Designing a minibinder against a trypanosomatid SKP1 component

The target is the SKP1 component POZ domain-containing protein from Trypanosomatidae.

Target sequence: MADEGAIDIRLVLKGPNGEFKVDRDLYIIVHCDDGKYIEVSKNYIKQCPFIEEAEGEIPEFGYPAAVLEHLIRWAVHYGVDGHAASQLTRPCIYRDFSYVVTDKWDNDFFNQRLCSPLNQKHYLLTMTAAEQFGMQGLLDFMCIGLGCKLRGKDDNGIIHEVMGLDKEMEITSEDLAEVSRDYPWFDDAVKATTKK

Starting binder: RYPSAYSEVMEEFAELLEKRPDVVKKVFKRLASKIGDKGEEIVEKAFEEYEEEKEEEDEELDEEEKKKKALKVLLGIFFQLARLFRRRR

Here is the predicted structure of the unmutated complex.
């Protein structure tokens, strides 16, 4: 079927005079928060609310290039509000994402794009961008995925795979005690909500 | 300090929490809703306490202290939500 890896975006370099070698009739240029510049096909404008038809550039996207790519791949495939994943808003009871979401494209996107070793550190930022740009289907999808991750991880797995912190960093009992001391009401609220 | 490239991304998210707590709160409320209706109330309360605390002490913290505080909030939220997800049947 369609090549799911083939979207019309590309890293571009800023020339010495601040110019870009980009066909401005066909592409816009997105300035990403990690200093990268991405040309994006204007064909995606209707599918991507974060790409407005204005002046051929987005001078401050506010997120890294990897986040932009995730948003575009989702929007091209499902549209901004698309995907029956909203039917999976029920409480997540599984550790394995494939038990909750069986679609092949969905599982490939989750496992090979969002959670790949190179991109997993951007998971939370991608969720934030989805909310900011009104991509509720993507947000729900990622919330379900994160729920599975949180359910299936010990505390160090959460640190490394969810928060994207250095894998040499370990959470200790002292770290947990510090959090509990600083935010004691959080424990009380959790207990109150789980009792019934 | 955390010298790896991965910790830089978490610092960017911590800055986002400082700049746009409204957006970050909506994300966590949506995540918590997958536990049930009570999950959203937990996140609402956590952010109310965070905002009150921020208003009280704020202006004298330097940027690194603010990032540390934001990271502690994220850690607290994630571990408490993880406890709820782990208990979910």
């Amino acid at each position: 079927m369609a090549d799911e890896g083939a979207i019309d975006i590309r890293l571009v370099l800023k020339g010495p005079n601040g110019e870009f070698k980009v066909d401005r009739d066909l592409y816009i240029i997105v300035h990403c928060d990690d200093g990268k510049y991405i040309e994006v096909s204007k064909n995606y404008i209707k599918q991507c609310p974060f790409i407005e038809e204005a002046e051929g550039e987005i001078p401050e996207f506010g997120y890294p290039a990897a986040v932009l790519e995730h948003l575009i791949r989702w929007a091209v495939h499902y549209g901004v509000d698309g995907h029956a994943a909203s039917q999976l808003t029920r409480p997540c009871i599984y550790r394995d994402f494939s038990y909750v979401v069986t679609d092949k494209w969905d599982n490939d996107f989750f496992n090979q794009r969002l959670c790949s070793p190179l991109n997993q550190k951007h998971y939370l930022l991608t969720m934030t961008a989805a909310e900011q740009f009104g991509m509720q289907g993507l947000l729900d999808f990622m919330c379900i995925g994160l729920g599975c991750k949180l359910r299936g991880k010990d505390d160090n797995g959460i640190i490394h795979e969810v928060m994207g912190l250095d894998k040499e960093m370990e959470i200790t009992s002292e770290d947990l005690a510090e959090v509990s001391r600083d935010y004691p009401w959080f424990d009380d609220a959790v207990k109150a909500t789980t009792k019934k | 300090r955390y010298p790896s490239a991965y910790s830089e991304v978490m610092e960017e998210f911590a800055e986002l929490l400082e700049k746009r707590p409204d957006v970050v709160k909506k994300v966590f409320k949506r995540l918590a809703s997958k536990i049930g209706d009570k999950g959203e109330e937990i996140v609402e309360k956590a952010f109310e306490e965070y905002e009150e605390e921020k208003e009280e002490e704020d202006e004298e913290l330097d940027e690194e202290e603010k990032k540390k505080k934001a990271l502690k909030v994220l850690l607290g939220i994630f571990f408490q939500l993880a406890r709820l997800f782990r208990r979910r049947r």

All structures and binding effects here are computed estimates that only experiments could confirm.

Problem. The first step changes the binder's alanine 46 to leucine and glutamine 80 to methionine. Ala46 rests on the target's Trp185 and Phe186, while Gln80 touches Phe186 and hydrogen-bonds to Asp187. How does the pair compare with the start?

Solution. It comes out ahead in the prediction and becomes the incumbent, the best design so far. Leu46 keeps the same aromatic partners, and Met80 stays on Phe186 without the hydrogen bond. More hydrophobic surface probably suits these rings, though either edit could be responsible.

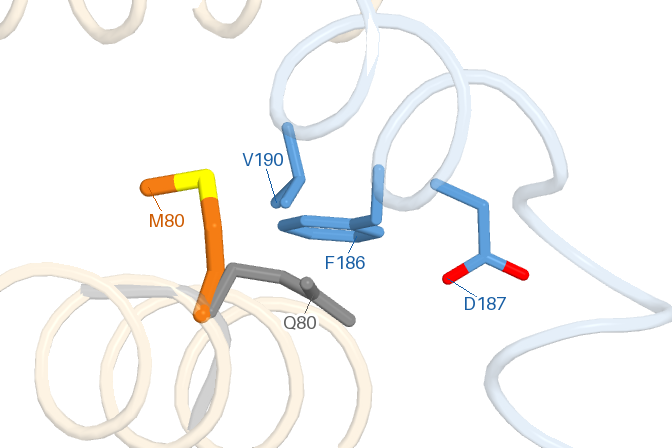
Glutamine 80 to methionine near the target's Phe186, Asp187 and Val190, with the old side chain gray, the new one orange and target residues blue. Throughout, dashed lines are the polar contacts of just the one model drawn; some don't hold up in repeat predictions, and the text doesn't count them.

Problem. Next come isoleucine 42 to asparagine and leucine 75 to methionine. Ile42 lies against the target's Ala189, and Leu75 against its Met163 and Ile171. What happens?

Solution. The variant falls behind in the prediction, so the incumbent stays. Asn42 only grazes Ala189 and Thr193, and Met75 trades Met163 for Ile159. A polar amide may be a poor substitute on a nonpolar patch, but the shift at 75 could also matter.

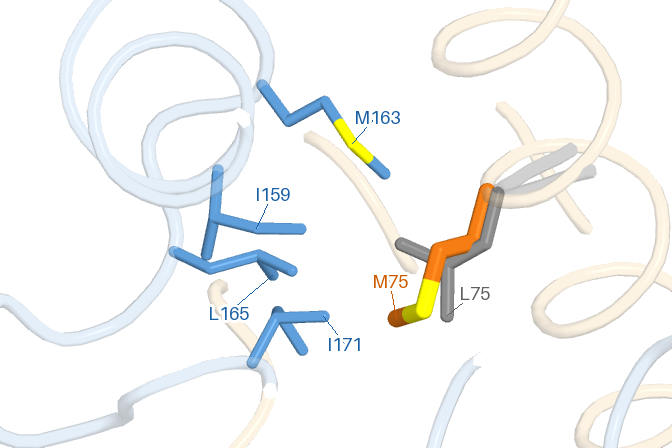
Leucine 75 to methionine, with the target's Ile159, Met163, Leu165 and Ile171.

Problem. The binder's Glu12 touches the target's Leu125 and sits near the like-charged Asp33; its Lys26 leans on the target's Glu131. What follows from glutamate 12 to alanine with lysine 26 to threonine?

Solution. The prediction puts this far behind, and both edits are dropped. Ala12 hardly reaches Leu125, while Thr26 still meets Glu131 but offers no positive charge. Lost packing or lost attraction may outweigh any relief from repulsion.

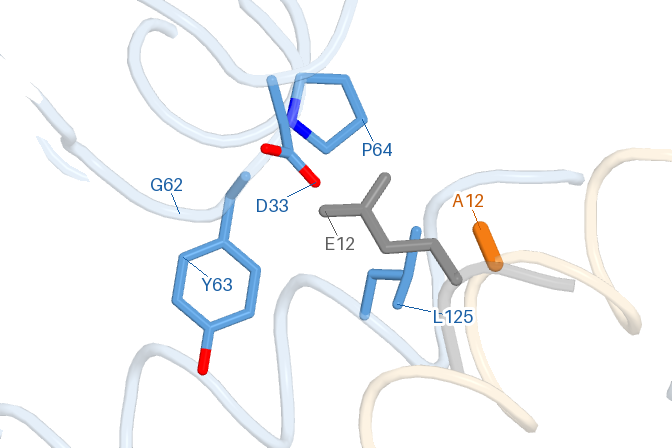
Glutamate 12 to alanine, with the target's Asp33, Tyr63, Pro64 and Leu125.

Problem. Consider phenylalanine 13 to alanine and lysine 69 to isoleucine. Phe13 covers the target's Leu124 and Leu125, and Lys69 lies along its Tyr183. Where does this step land?

Solution. It lands far behind in the prediction and is discarded. Neither new residue holds a steady contact, and the binder's Val9 loses the target's His122 and Leu125. Both replacements are plausibly too short to reach their partners.

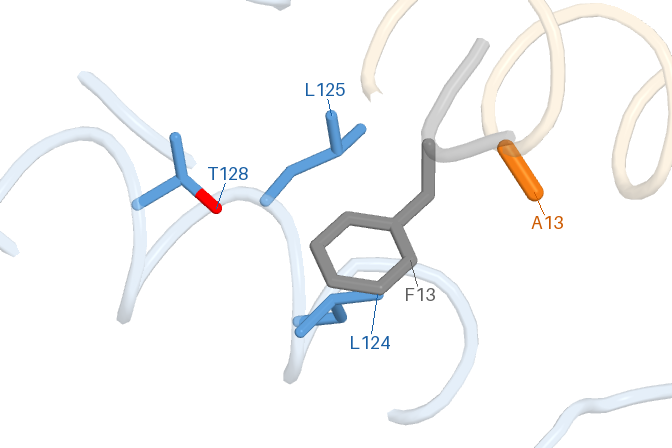
Phenylalanine 13 to alanine, with the target's Leu124, Leu125 and Thr128.

Problem. Now take tyrosine 2 to leucine and phenylalanine 13 to glutamine. Tyr2, in a binder loop, touches the target's Glu178, and Phe13 sits on the same leucines as before. Ahead or behind?

Solution. This design comes out ahead in the prediction, and both edits pass into the new incumbent. Leu2 contacts the target's Asp175. Gln13 keeps Leu124 and Leu125 and adds a hydrogen bond to Thr128. Its chain seems long enough to pack while its amide finds a polar partner, although Leu2 may share the credit.

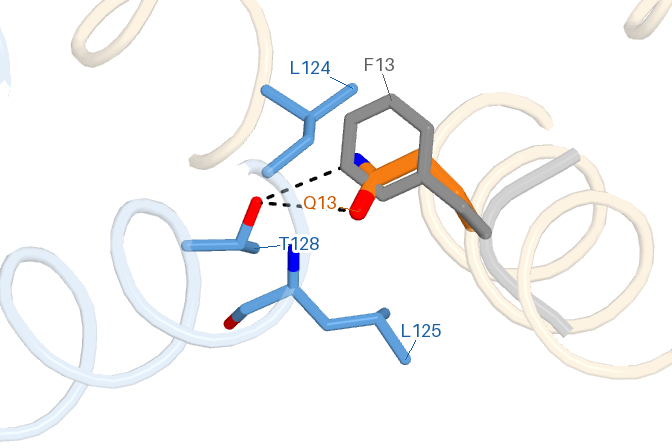
Phenylalanine 13 to glutamine, with the target's Leu124, Leu125 and Thr128.

Problem. The binder's Gly36, in a loop, has no lasting target contact, and its Arg87 just brushes the target's Thr194. What do glycine 36 to alanine and arginine 87 to alanine do?

Solution. They come out far behind in the prediction and are not kept. Ala36 skims the target's Arg90, and Ala87 still brushes Thr194. These contacts do not explain the drop; perhaps the loop needs glycine's backbone freedom.

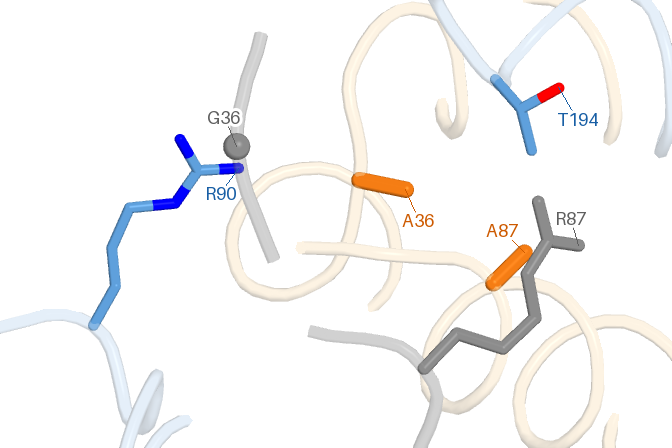
Arginine 87 to alanine and glycine 36 to alanine, with the target's Arg90 and Thr194.

Problem. This step makes valine 23 to histidine and lysine 34 to tyrosine. Val23 touches the target's Glu131 and Gln132. Lys34 forms a salt bridge with Asp140, lies on Cys143 and Ile144, and hydrogen-bonds backbone to backbone with Cys92. What is the effect?

Solution. The prediction is about level, and the incumbent stands. His23 hydrogen-bonds to Glu131. Tyr34 keeps the packing and backbone bond, reaches Arg90, and hydrogen-bonds to Asp140. The new interactions apparently just replace the old.

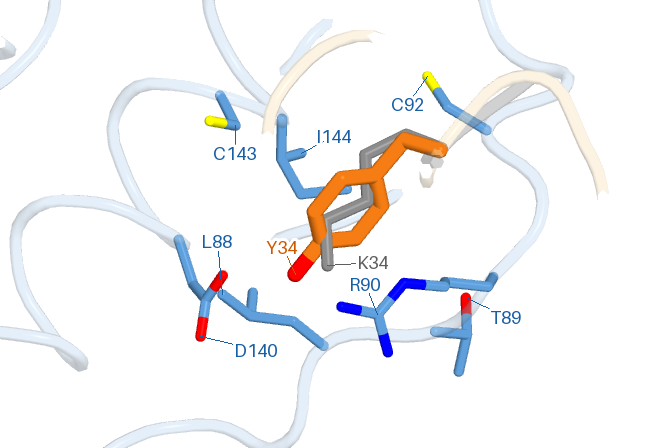
Lysine 34 to tyrosine, with the target's Arg90, Cys92, Asp140, Cys143 and Ile144.

Problem. What about isoleucine 35 to valine with tyrosine 50 to phenylalanine? Ile35 only grazes the target's Pro91, and Tyr50 rests on its Trp185.

Solution. Little changes in the prediction, so neither edit is adopted. Val35 has no steady partner, and Phe50 stays on Trp185. The ring at 50 probably does its job without the hydroxyl.

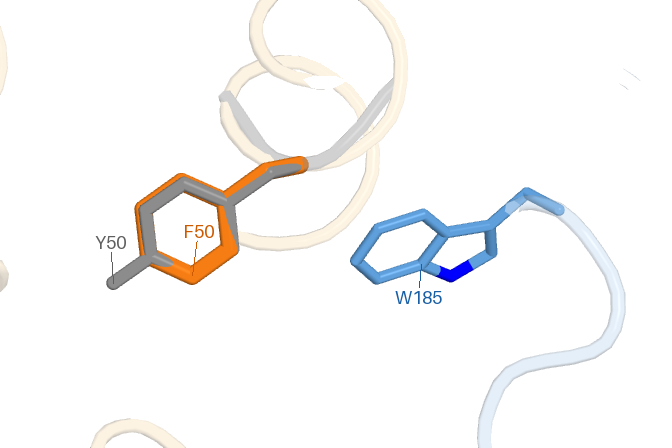
Tyrosine 50 to phenylalanine, with the target's Trp185.

Problem. The binder's Phe85 lies over the target's Gly147, Leu150 and Arg151, with a backbone hydrogen bond to Arg151. Its Arg86 bonds to the backbone of Leu150 and Lys153 and pairs with Asp155. How do phenylalanine 85 to glutamate and arginine 86 to aspartate fare?

Solution. Far behind in the prediction, they are set aside. Neither acid keeps a steady contact, and the binder's Arg88 loses its backbone bond to Arg151. Glutamate likely cannot replace the ring's packing, and aspartate would be repelled by Asp155 and unable to donate hydrogen bonds to backbone carbonyls.

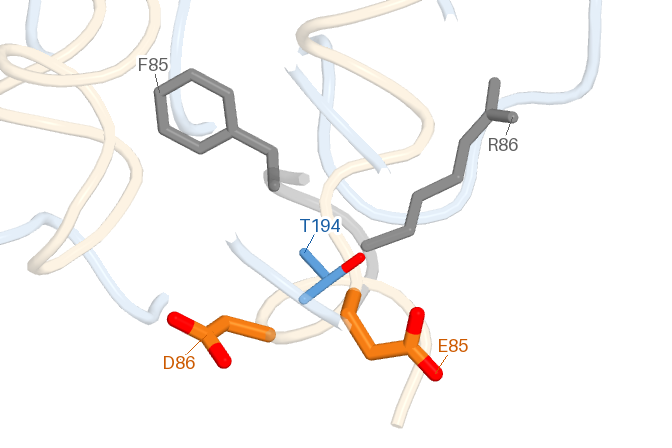
Phenylalanine 85 to glutamate and arginine 86 to aspartate, with the old binder overlaid on the new pose and the target's Thr194 drawn.

Problem. Take glutamate 12 to methionine and leucine 31 to valine. Glu12 now touches the target's Asp33, Pro64 and Leu125, and Leu31 meets its Cys143 and Leu146. What results?

Solution. The two designs roughly tie in the prediction, and the incumbent remains. Met12 keeps those partners and adds Asp34, while Val31 retains its own. Set beside the alanine variant, this suggests that reach matters more than charge at 12, though both steps include a second edit.

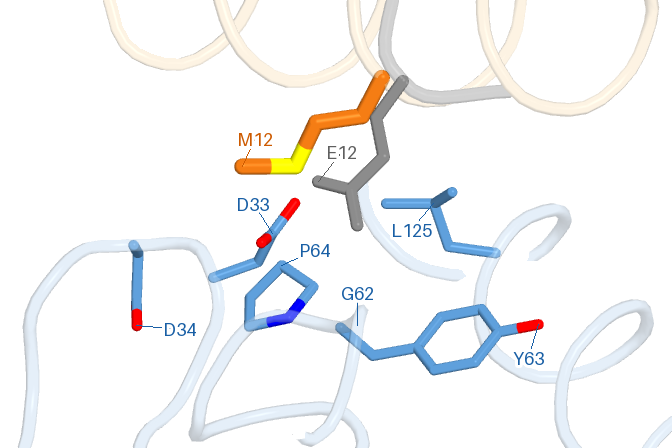
Glutamate 12 to methionine, with the target's Asp33, Asp34, Pro64 and Leu125.

Problem. The binder's Lys34 and Arg83 form salt bridges with the target's Asp140 and Asp155, respectively. What comes of lysine 34 to asparagine and arginine 83 to glutamine?

Solution. The prediction hardly moves, and the incumbent is retained. Asn34 keeps the backbone bond to Cys92 and hydrogen-bonds to the backbone of Cys143, while Gln83 merely skims Phe186. Both bridges seem dispensable, perhaps because the binder's Arg30 and Arg86 also engage those aspartates.

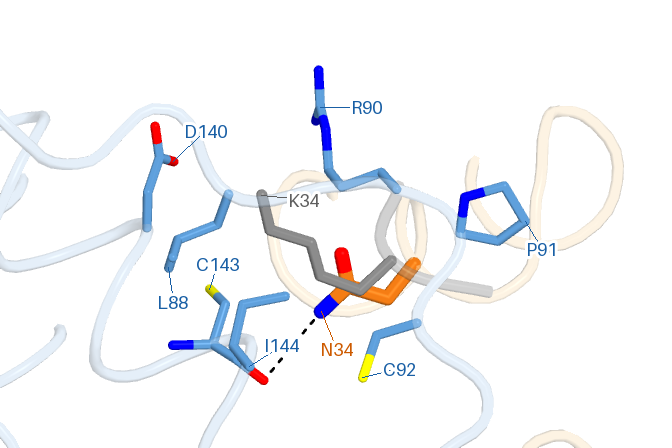
Lysine 34 to asparagine, with the target's Cys92, Asp140, Cys143 and Ile144.

Problem. Next are alanine 82 to valine and phenylalanine 85 to lysine. Ala82 sits against the target's Leu150, and Phe85 spans Gly147, Leu150 and Arg151. How does this compare?

Solution. It finishes far behind in the prediction and goes no further. Val82 touches Ile158 instead. Lys85 still meets Leu150 and Arg151, bonding to the Leu150 backbone, but loses Gly147. With either charge at 85 the design suffers, suggesting a preference for the flat nonpolar ring, though neither substitution is tested alone.

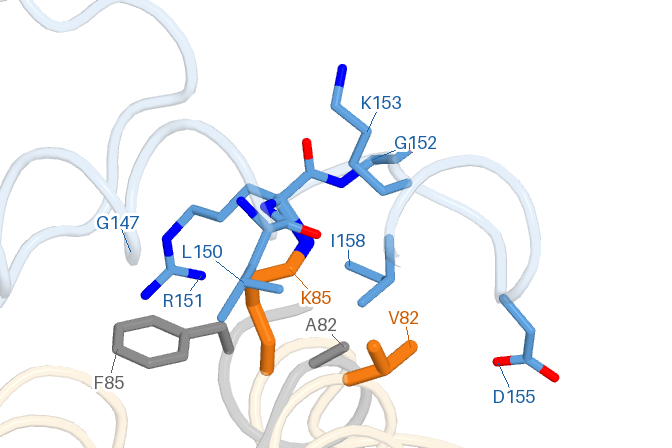
Phenylalanine 85 to lysine and alanine 82 to valine, with the target's Gly147, Leu150, Arg151 and Ile158.

Problem. The binder's Glu53 lies against the target's Tyr183 and Trp185, hydrogen-bonding to the latter, and its Val73 also touches Tyr183. What of glutamate 53 to glutamine with valine 73 to proline?

Solution. The prediction places them far behind, leaving the incumbent in place. Gln53 has no stable contact, and Pro73 scarcely reaches Tyr183. Proline lacks the backbone NH a helix relies on and may distort the binder's fourth helix; losing the bond to Trp185 could add to the cost.

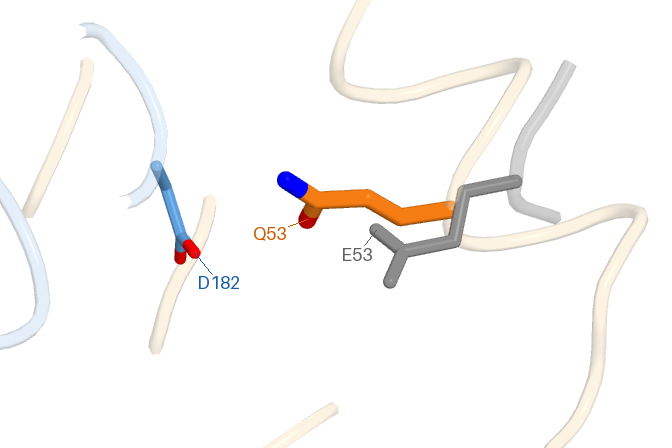
Glutamate 53 to glutamine, with the old binder overlaid on the new pose and the target's Asp182 drawn.

Problem. Consider glutamine 13 to glutamate and leucine 16 to isoleucine. Gln13 touches the target's Leu124 and Leu125 and bonds to Thr128, while Leu16 rests on its Tyr63. Which way does this go?

Solution. It comes out about even in the prediction and is not carried forward. Glu13 loses Leu125 but keeps Leu124 and the Thr128 bond, and Ile16 touches both Tyr63 and Thr128. Similar length and a hydrogen-bond acceptor appear sufficient at 13.

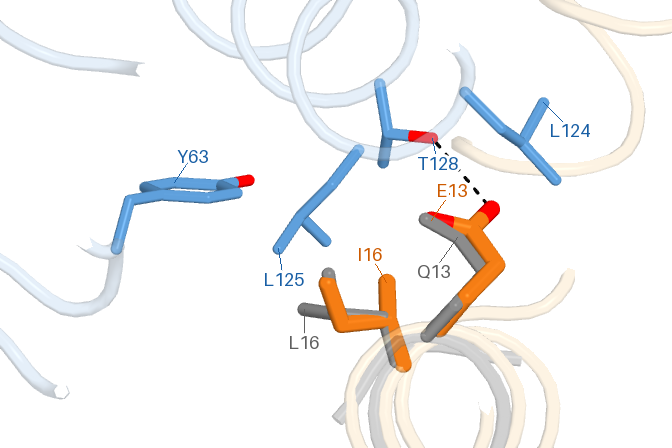
Glutamine 13 to glutamate and leucine 16 to isoleucine, with the target's Tyr63, Leu124, Leu125 and Thr128.

Problem. This step pairs valine 9 to tyrosine with glutamine 13 to serine. Val9 nestles against the target's Lys121, His122 and Leu125, and Gln13 spans Leu124, Leu125 and Thr128. What is the outcome?

Solution. The pair comes out behind in the prediction and is dropped. Tyr9 keeps Lys121 and reaches Gly164 but leaves His122 and Leu125, and Ser13 holds no steady contact. Serine, like alanine, is probably too short, and tyrosine may be too bulky at 9.

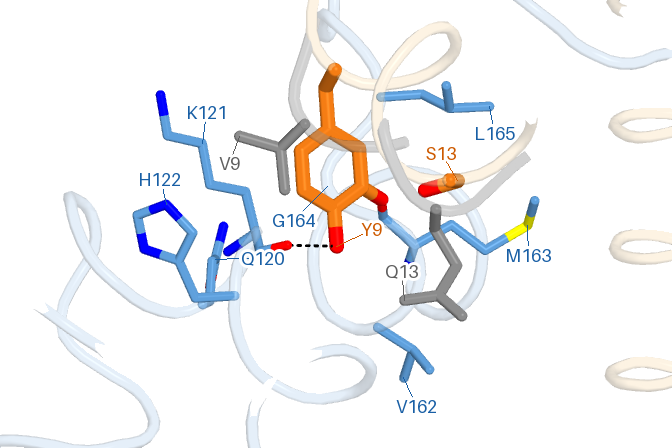
Valine 9 to tyrosine and glutamine 13 to serine near the target's Lys121, His122 and Gly164, with the old binder overlaid on the new pose.

The best design overall carries Leu2, Gln13, Leu46 and Met80. It comes out far ahead of the start in the prediction, and its interface is modelled with confidence.

Final binder: RLPSAYSEVMEEQAELLEKRPDVVKKVFKRLASKIGDKGEEIVEKLFEEYEEEKEEEDEELDEEEKKKKALKVLLGIFFMLARLFRRRR

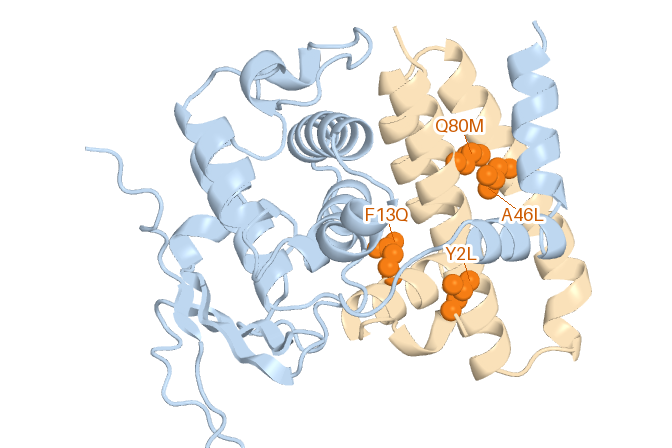
The final complex, with the target pale blue, the binder pale orange and the side chains that differ from the start as orange spheres.

What does this target want from a binder? Since edits come in pairs, each preference is an inference. The predictions favor hydrophobic side chains at binder positions 46 and 80 against the target's Phe186, and a ring at 50 on Trp185. They favor Phe85 over Gly147, Leu150 and Arg151, with Arg86 facing Asp155. Position 13 suits a side chain long enough to reach Leu124 and bond to Thr128, 12 suits a long one, and 9 a compact nonpolar one. The binder's Phe78 and Phe79, never edited, supply further hydrophobic packing.

The predictions tolerate variety at 34, where the backbone bond to the target's Cys92 survives each substitution. They disfavor short side chains at 12 and 13, charge at 85, an acid at 86 and proline at 73, and they argue for leaving Lys26, Gly36, Ile42, Glu53, Lys69, Leu75, Ala82 and Arg87 alone until each is tested separately.